Scientist: The target is an HTH cro/C1-type domain-containing protein.

Target sequence: MDWQKLLKEIYASGLTQKEMAKKLGVSQPWVNAVLQGRRGKKVSFDIGMAIKSLHETVKVKKIKQITYE

Starting minibinder: SNHRELSDSTYEKLNDLLNPILDLLEKYASEKTLEEVDDIMAHGKVETRRSARLLVESILDVGSKYPEIDKNRDKFIKKFDEIQ

The two are predicted to dock like this:
């Protein structure tokens, strides 16, 4: 799983790094370190599930936005 | 000091400070030490200036067993104290 790629896609949806940290249950510096490619090759099971869930949430919102004008 | 969340500008400066620390850790530290740093960063509270300083100190303390990190500890703490 490429956690950096997933976080980059979440960030591109318009969330701030502070908002991402809050939704993922992690610190903002952790989010920044992963986005910068310095950390995040491995994540805990709970953090990984949170990233996958948030990524799906922002993807669904983008699809709805396009569909409903 | 206050008890409100740090501003985006302060977080950016904190992250700019952490980057060279993480680069040194990646270069010199064992995988076990890097996992300890990851745990500190993931679960650290960074709601106030005081808690942010404790996060930086905790990372440096874990890294202090490596001379290249230990010799730079005071420099990094001084740089943190210069962040507004």
């Amino acid at each position: 799983m490429d956690w950096q790629k997933l976080l980059k896609e979440i960030y591109a949806s318009g969330l701030t790094q502070k908002e991402m940290a809050k939704k993922l249950g992690v610190s903002q510096p952790w989010v920044n370190a992963v986005l910068q490619g310095r950390r995040g090759k491995k994540v805990s099971f709970d953090i990984g599930m949170a990233i996958k869930s948030l990524h799906e949430t922002v993807k669904v919102k983008k699809i709805k936005q396009i569909t409903y004008e | 000091s206050n008890h409100r969340e740090l501003s985006d500008s302060t977080y950016e400066k904190l992250n700019d400070l952490l980057n060279p620390i993480l680069d040194l850790l990646e270069k010199y530290a064992s995988e076990k030490t890097l996992e300890e740093v990851d745990d500190i960063m993931a679960h650290g509270k960074v709601e106030t200036r005081r808690s942010a300083r404790l996060l930086v100190e905790s990372i440096l303390d874990v890294g202090s067993k490596y001379p290249e990190i230990d010799k730079n500890r005071d420099k990094f703490i001084k740089k943190f104290d210069e962040i507004q």

Colleague: All the structures and binding outcomes here are computed, not measured.

Scientist: The first step changes the binder's glutamate 26 to proline. In helix 1, that glutamate forms a salt bridge with the target's Arg39.

Colleague: The variant underperforms badly in silico, with no reliable bound arrangement. Proline removes the charge and lacks the backbone NH that a helix needs, so either could be responsible.

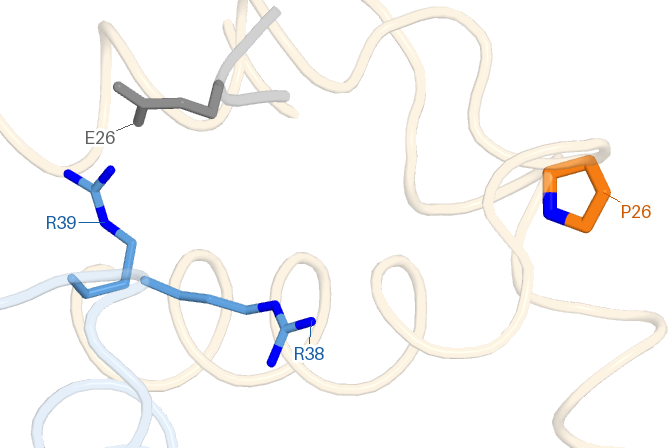
Glutamate 26 to proline, overlaid on the earlier pose near Arg38 and Arg39, with the old side chain gray, the new one orange and target residues blue. In every panel, a dashed line is a polar contact in that particular model; the text counts only contacts that most of the models share.

Scientist: What about glutamate 31 to leucine with aspartate 38 to leucine? These helix 2 residues pair with the target's Lys42 and Arg39, respectively.

Colleague: Predicted binding is much weaker, and the binder has no clear placement. Leucine cannot balance those positive charges, though the two substitutions can't be judged separately.

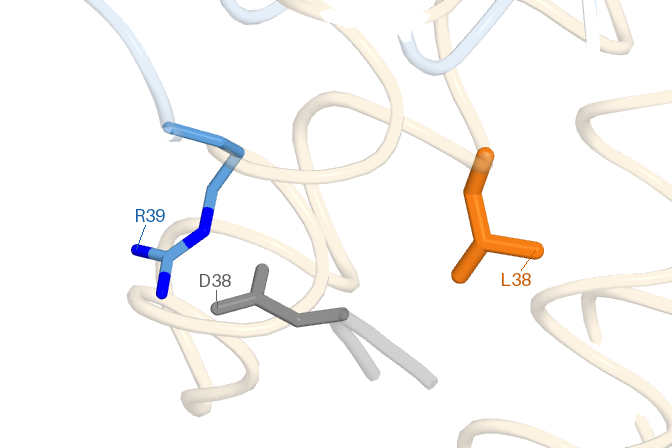
Aspartate 38 to leucine, overlaid on the earlier pose beside the target's Arg39.

Scientist: And glutamate 12 to alanine, in helix 1, where the glutamate has no lasting contact with the target?

Colleague: It performs about the same in silico, so it isn't kept. Alanine makes no contact either. Elsewhere, the binder's Leu14 meets the target's Pro29, and its Glu31 loses the bridge to Lys42.

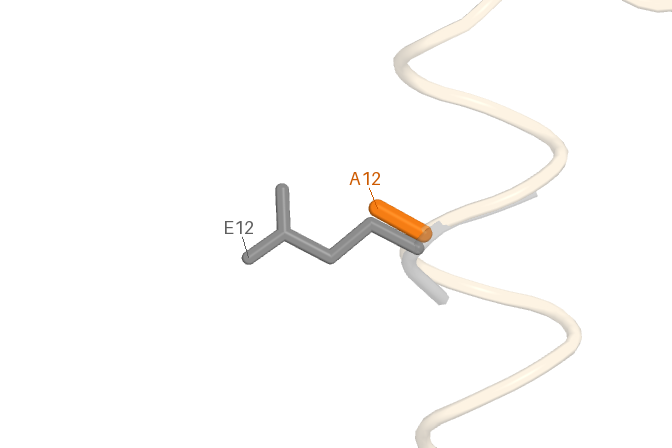
Glutamate 12 to alanine, with no target residue close enough to show.

Scientist: Next is glycine 44 to alanine. This loop glycine only grazes the target's Ser27.

Colleague: That one is predicted to bind more tightly and becomes the best design so far. Ala44 still just brushes Ser27, while the binder's Asp38 now rests against Arg39 and its Glu31 lets go of Lys42. Alanine allows fewer backbone conformations than glycine, so it may steady the loop.

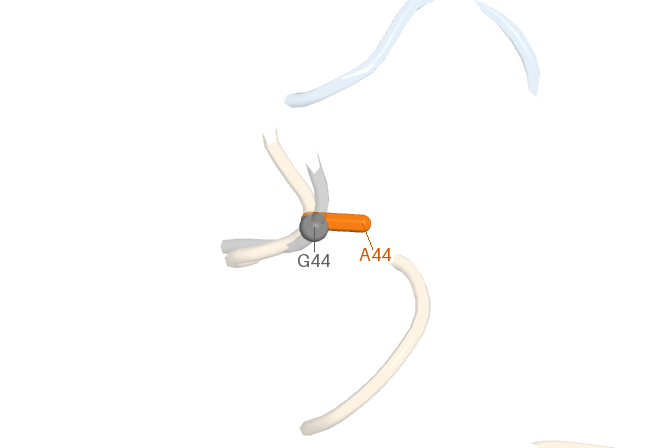
Glycine 44 to alanine, with no target residue near enough to draw.

Scientist: With Ala44 in place, what does methionine 41 to arginine do? This helix 2 methionine lies against the target's Pro29 and Trp30 and has a backbone hydrogen bond with Ser27.

Colleague: It underperforms in silico. Arg41 keeps the Ser27 bond and the Trp30 contact but loses Pro29. A charged side chain probably suits this nonpolar patch less well than methionine.

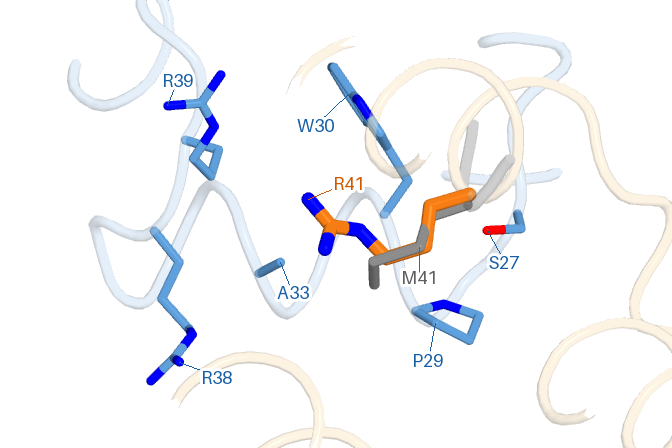
Methionine 41 to arginine, near the target's Ser27, Pro29, Trp30, Arg38 and Arg39.

Scientist: And methionine 41 to phenylalanine, against that same Pro29 and Trp30 surface?

Colleague: It is predicted to bind far more weakly, with no dependable pose. Being hydrophobic seems insufficient here. Methionine's slim, flexible chain may fit where a rigid ring cannot.

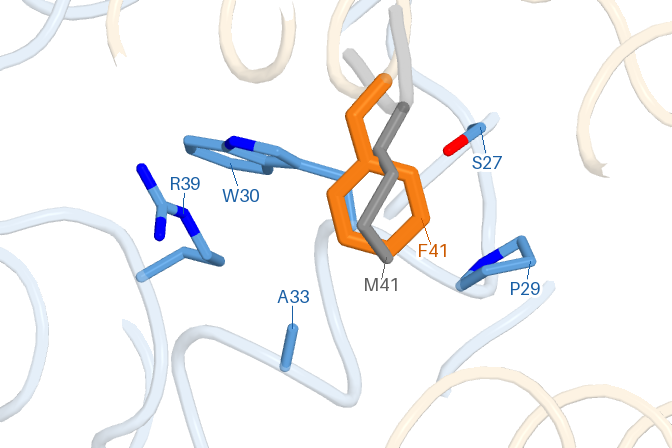
Methionine 41 to phenylalanine, near the target's Ser27, Pro29 and Trp30.

Scientist: In helix 1, Asn15 hydrogen-bonds to the target's Gln28 and touches Asn32. How does asparagine 15 to glutamine fare?

Colleague: It underperforms by a wide margin in silico, and the bound position becomes uncertain. Glutamine offers the same amide one carbon farther out, which suggests that the hydrogen bond depends on precise reach.

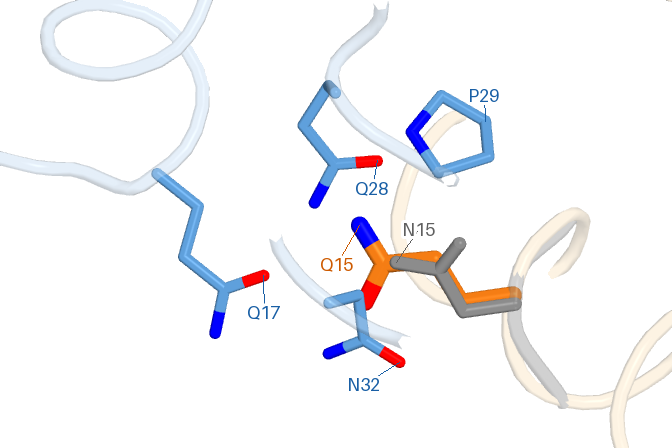
Asparagine 15 to glutamine, overlaid on the earlier pose near the target's Gln28, Pro29 and Asn32.

Scientist: Now tyrosine 11 to phenylalanine, together with leucine 55 to isoleucine. Tyr11 in helix 1 leans on the target's Lys18 and Gln28, and Leu55 in helix 3 on Pro29.

Colleague: Weaker binding is predicted. Phe11 keeps its partners and adds Pro29, whereas Ile55 loses Pro29. The binder's Asp8 gains a bridge to Lys18, and its Asp38 packs less against Arg39. Isoleucine's earlier branching could explain the lost contact, but the missing tyrosine hydroxyl may also matter.

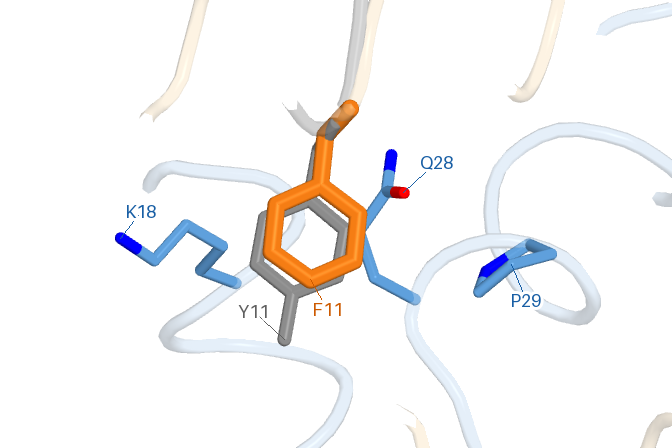
Tyrosine 11 to phenylalanine, beside the target's Lys18, Gln28 and Pro29.

Scientist: What about glutamate 31 to aspartate? In the best design so far, that glutamate has no steady partner on the target.

Colleague: Predicted binding is essentially unchanged, and the glutamate stays. Asp31 finds no partner either, although the binder's Asp8 pairs with Lys18. Shortening an unengaged acid apparently costs little.

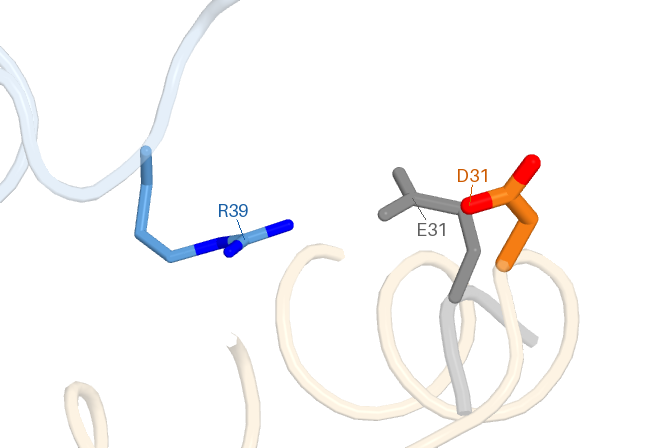
Glutamate 31 to aspartate, with the target's Arg39 nearby.

Scientist: The next step is leucine 14 to alanine, at a helix 1 position that touches the target's Pro29.

Colleague: In silico, it underperforms heavily. Alanine no longer reaches the proline ring. Leucine probably supplies nonpolar bulk that this spot needs, and it may support the binder's own fold too.

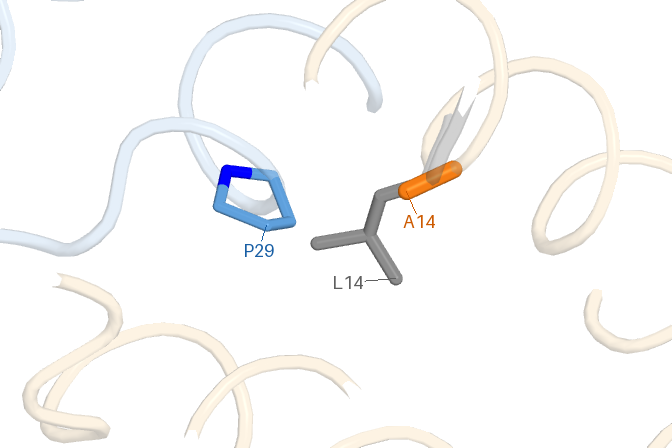
Leucine 14 to alanine, opposite the target's Pro29.

Scientist: Take leucine 6 to phenylalanine with alanine 42 to glycine. Leu6, in a loop, has a backbone hydrogen bond with the target's Lys18. Ala42, in helix 2, touches Trp30 and bonds backbone to backbone with Ser27.

Colleague: The pair is predicted to bind much more weakly. Phe6 retains its bond, but Gly42 only skims the target's Gly25, Val26, Ser27, Trp30 and Ile47. The binder's Met41 picks up a bond between backbones with Ser27, and its Glu5 touches Lys18. Glycine may loosen the helix and leave a gap, though Phe6 could share the blame.

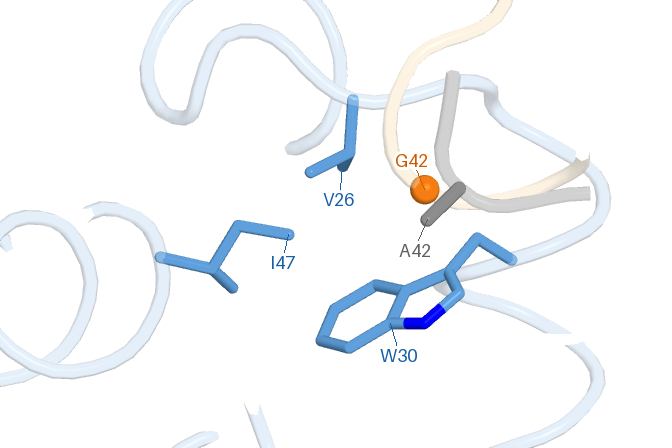
Alanine 42 to glycine, near the target's Val26, Trp30 and Ile47.

Scientist: And leucine 55 to methionine, at the helix 3 contact with the target's Pro29?

Colleague: The two perform about equally in silico, so leucine remains. Met55 still touches Pro29, and the binder's Glu5 gains a salt bridge with Lys22. A flexible nonpolar chain seems able to stand in here.

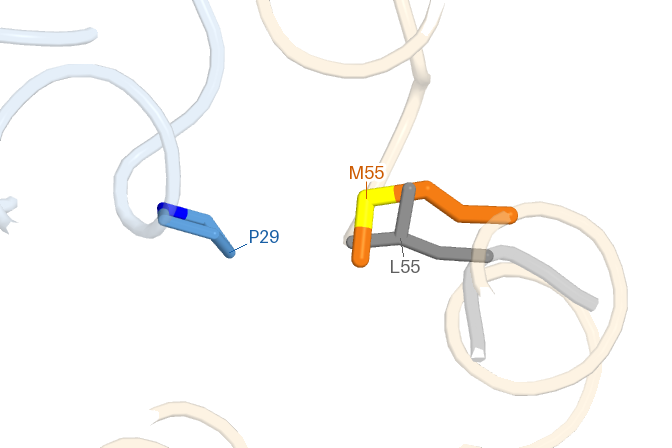
Leucine 55 to methionine, beside the target's Pro29.

Scientist: What happens with leucine 14 to tyrosine plus aspartate 38 to glutamine? The leucine touches the target's Pro29, and the aspartate lies against Arg39 in a salt bridge.

Colleague: Predicted binding falls sharply, and no convincing complex emerges. Tyrosine may crowd Pro29, while glutamine gives up the charge that complements Arg39. Either or both could be the cause.

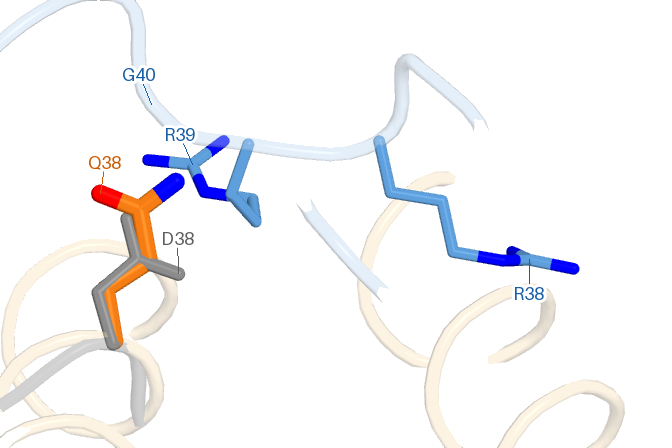
Aspartate 38 to glutamine, overlaid on the earlier pose near the target's Arg38, Arg39 and Gly40.

Scientist: Then alanine 42 to leucine, alone. Again, the alanine touches the target's Trp30 and shares a backbone bond with Ser27.

Colleague: It underperforms severely in silico. Yet Leu42 keeps both interactions and adds the target's Val26 and Ile47, while the binder's Asp8 pairs with Lys18. The contacts don't explain the loss.

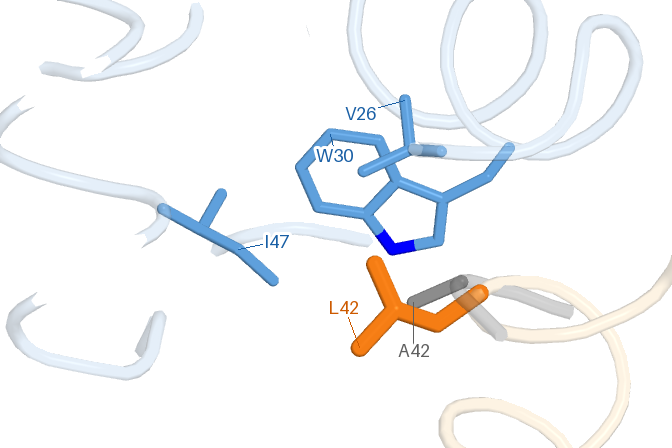
Alanine 42 to leucine, among the target's Val26, Trp30 and Ile47.

Scientist: How about asparagine 19 to alanine? At this point, that helix 1 asparagine rests against the target's Arg38.

Colleague: Tighter binding is predicted, making this the best design so far, with Ala19 joining Ala44. Alanine preserves the Arg38 contact. It favors a helix more than asparagine does and has no polar side chain to bury, which may account for the gain.

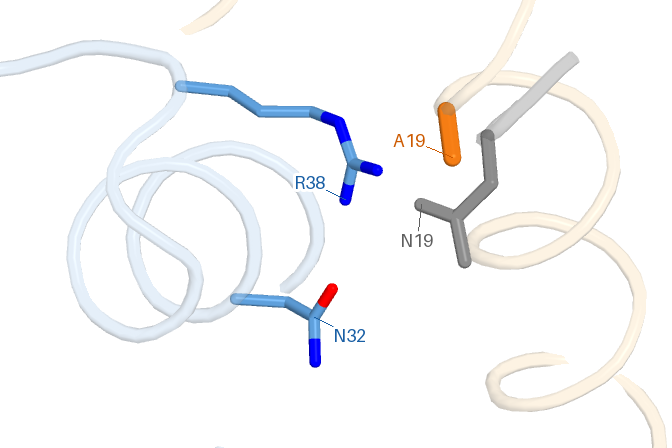
Asparagine 19 to alanine, near the target's Asn32 and Arg38.

Scientist: From there, glutamate 35 to alanine. This helix 2 glutamate forms a salt bridge with the target's Lys42.

Colleague: There is no real change in predicted binding, and it isn't carried forward. Ala35 loses the contact altogether, so that bridge probably contributes little, as is common for solvent-exposed charge pairs.

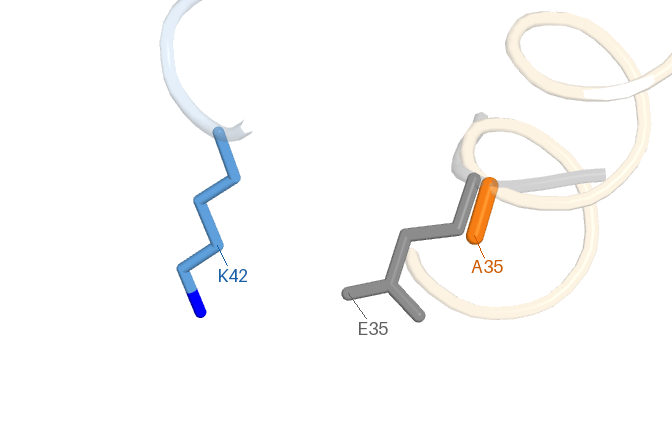
Glutamate 35 to alanine, opposite the target's Lys42.

Scientist: And glutamate 12 to glutamine, where the glutamate still has no steady target contact?

Colleague: It comes out level in silico, so Glu12 stays. Glutamine doesn't engage the target either. Together with the alanine result, this suggests the charge here is dispensable.

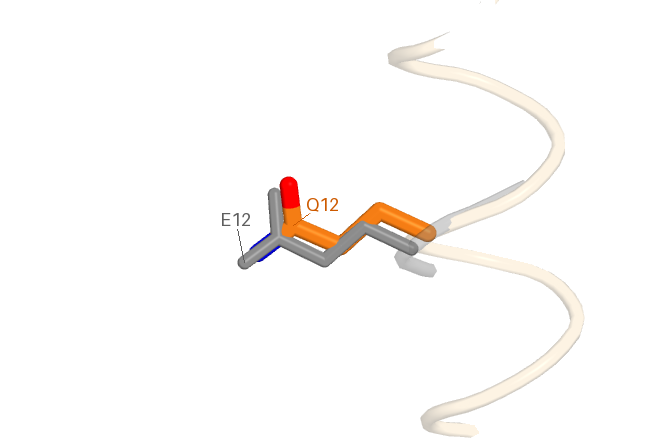
Glutamate 12 to glutamine, with no target residue within drawing range.

Scientist: Now threonine 10 to glutamine with alanine 42 to tryptophan. Thr10 in helix 1 has no lasting target contact, and Ala42 has its Trp30 contact and Ser27 backbone bond.

Colleague: This outperforms the best design so far in silico, and both substitutions are kept. Gln10 stays clear of the target. Trp42 gives up the Ser27 bond but spreads across the target's Val26, Trp30, Val43, Ser44 and Ile47. Elsewhere, the binder's Leu14 touches Pro29, Glu26 pairs with Lys41, and Leu34 packs against Arg39 as Asp38 ceases to.

Given the leucine result, added bulk alone is an unlikely explanation. A broad, flat ring may suit this surface, but glutamine could also help by stabilizing its helix, and neither substitution appears alone.

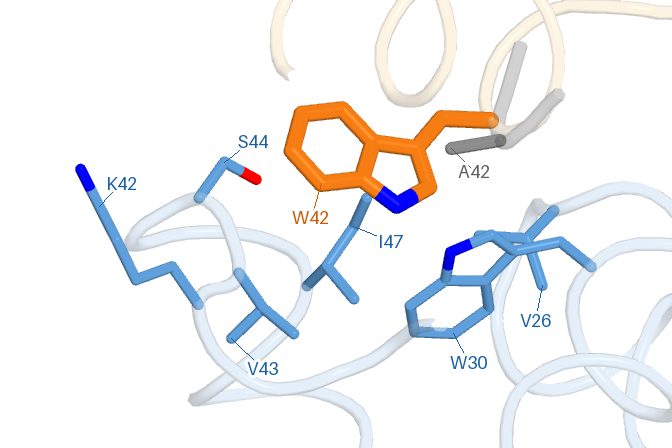
Alanine 42 to tryptophan, among the target's Val26, Trp30, Lys42, Val43, Ser44 and Ile47.

Scientist: On that design, what does aspartate 38 to tyrosine do? The aspartate still has its salt bridge with the target's Arg39.

Colleague: It is predicted to bind far more weakly. Tyr38 lies against Arg39 without the charge pairing. The binder's Ala19 and Asp23 stop packing against the target's Arg38, and Leu22 against Arg39, although Glu26 gains a bridge to Arg38. The ring probably disturbs the fit around both arginines. Every variant lacking Asp38 fares poorly, and this one isolates the position.

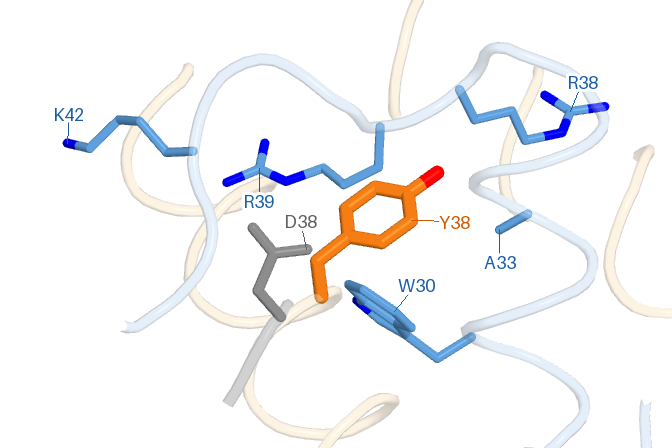
Aspartate 38 to tyrosine, near the target's Trp30, Ala33, Arg38, Arg39 and Lys42.

Scientist: Which design is best overall?

Colleague: The one combining glycine 44 to alanine, asparagine 19 to alanine, threonine 10 to glutamine and alanine 42 to tryptophan. It is predicted to bind far more tightly than the starting design, with a confidently modelled interface.

Final sequence: SNHRELSDSQYEKLNDLLAPILDLLEKYASEKTLEEVDDIMWHAKVETRRSARLLVESILDVGSKYPEIDKNRDKFIKKFDEIQ

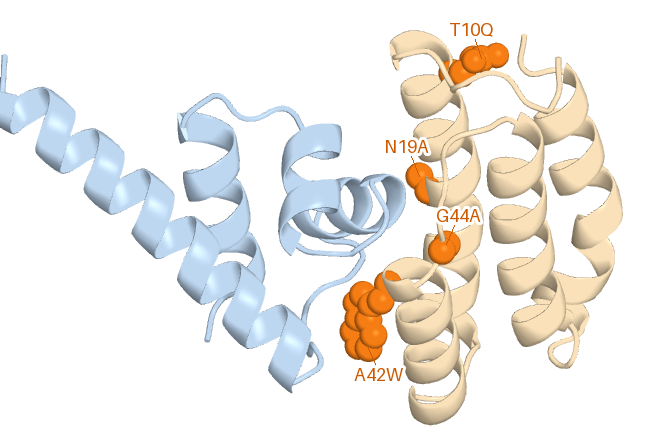
The final complex, with the target pale blue, the binder pale orange and the side chains that differ from the start as orange spheres.

Scientist: So what does this target want from a binder?

Colleague: The predictions favor well-fitted nonpolar side chains around the target's Pro29 and Trp30. The binder's Leu14, Leu18, Met41, Val46 and Leu55 all meet Pro29, with leucine or methionine acceptable at 55. Tryptophan at 42, in the company of Gln10, covers Trp30 and the surface from Val26 to Ile47. At the target's Gln28, the favored arrangement is the short amide of Asn15, with Tyr11 alongside.

For the target's Arg38 and Arg39, the predictions favor acids, namely the binder's Asp23, Glu26 and Asp38, flanked by nonpolar Ala19, Leu22 and Leu34. The bridges from Glu31 and Glu35 to the target's Lys42 seem less important, and position 12 is tolerant. In the loop, alanine is preferred to glycine at 44.

They argue against proline at binder position 26, shrinking Leu14, lengthening Asn15, arginine or phenylalanine at 41, leucine at 42, and trading Asp38 for a bulky, uncharged side chain.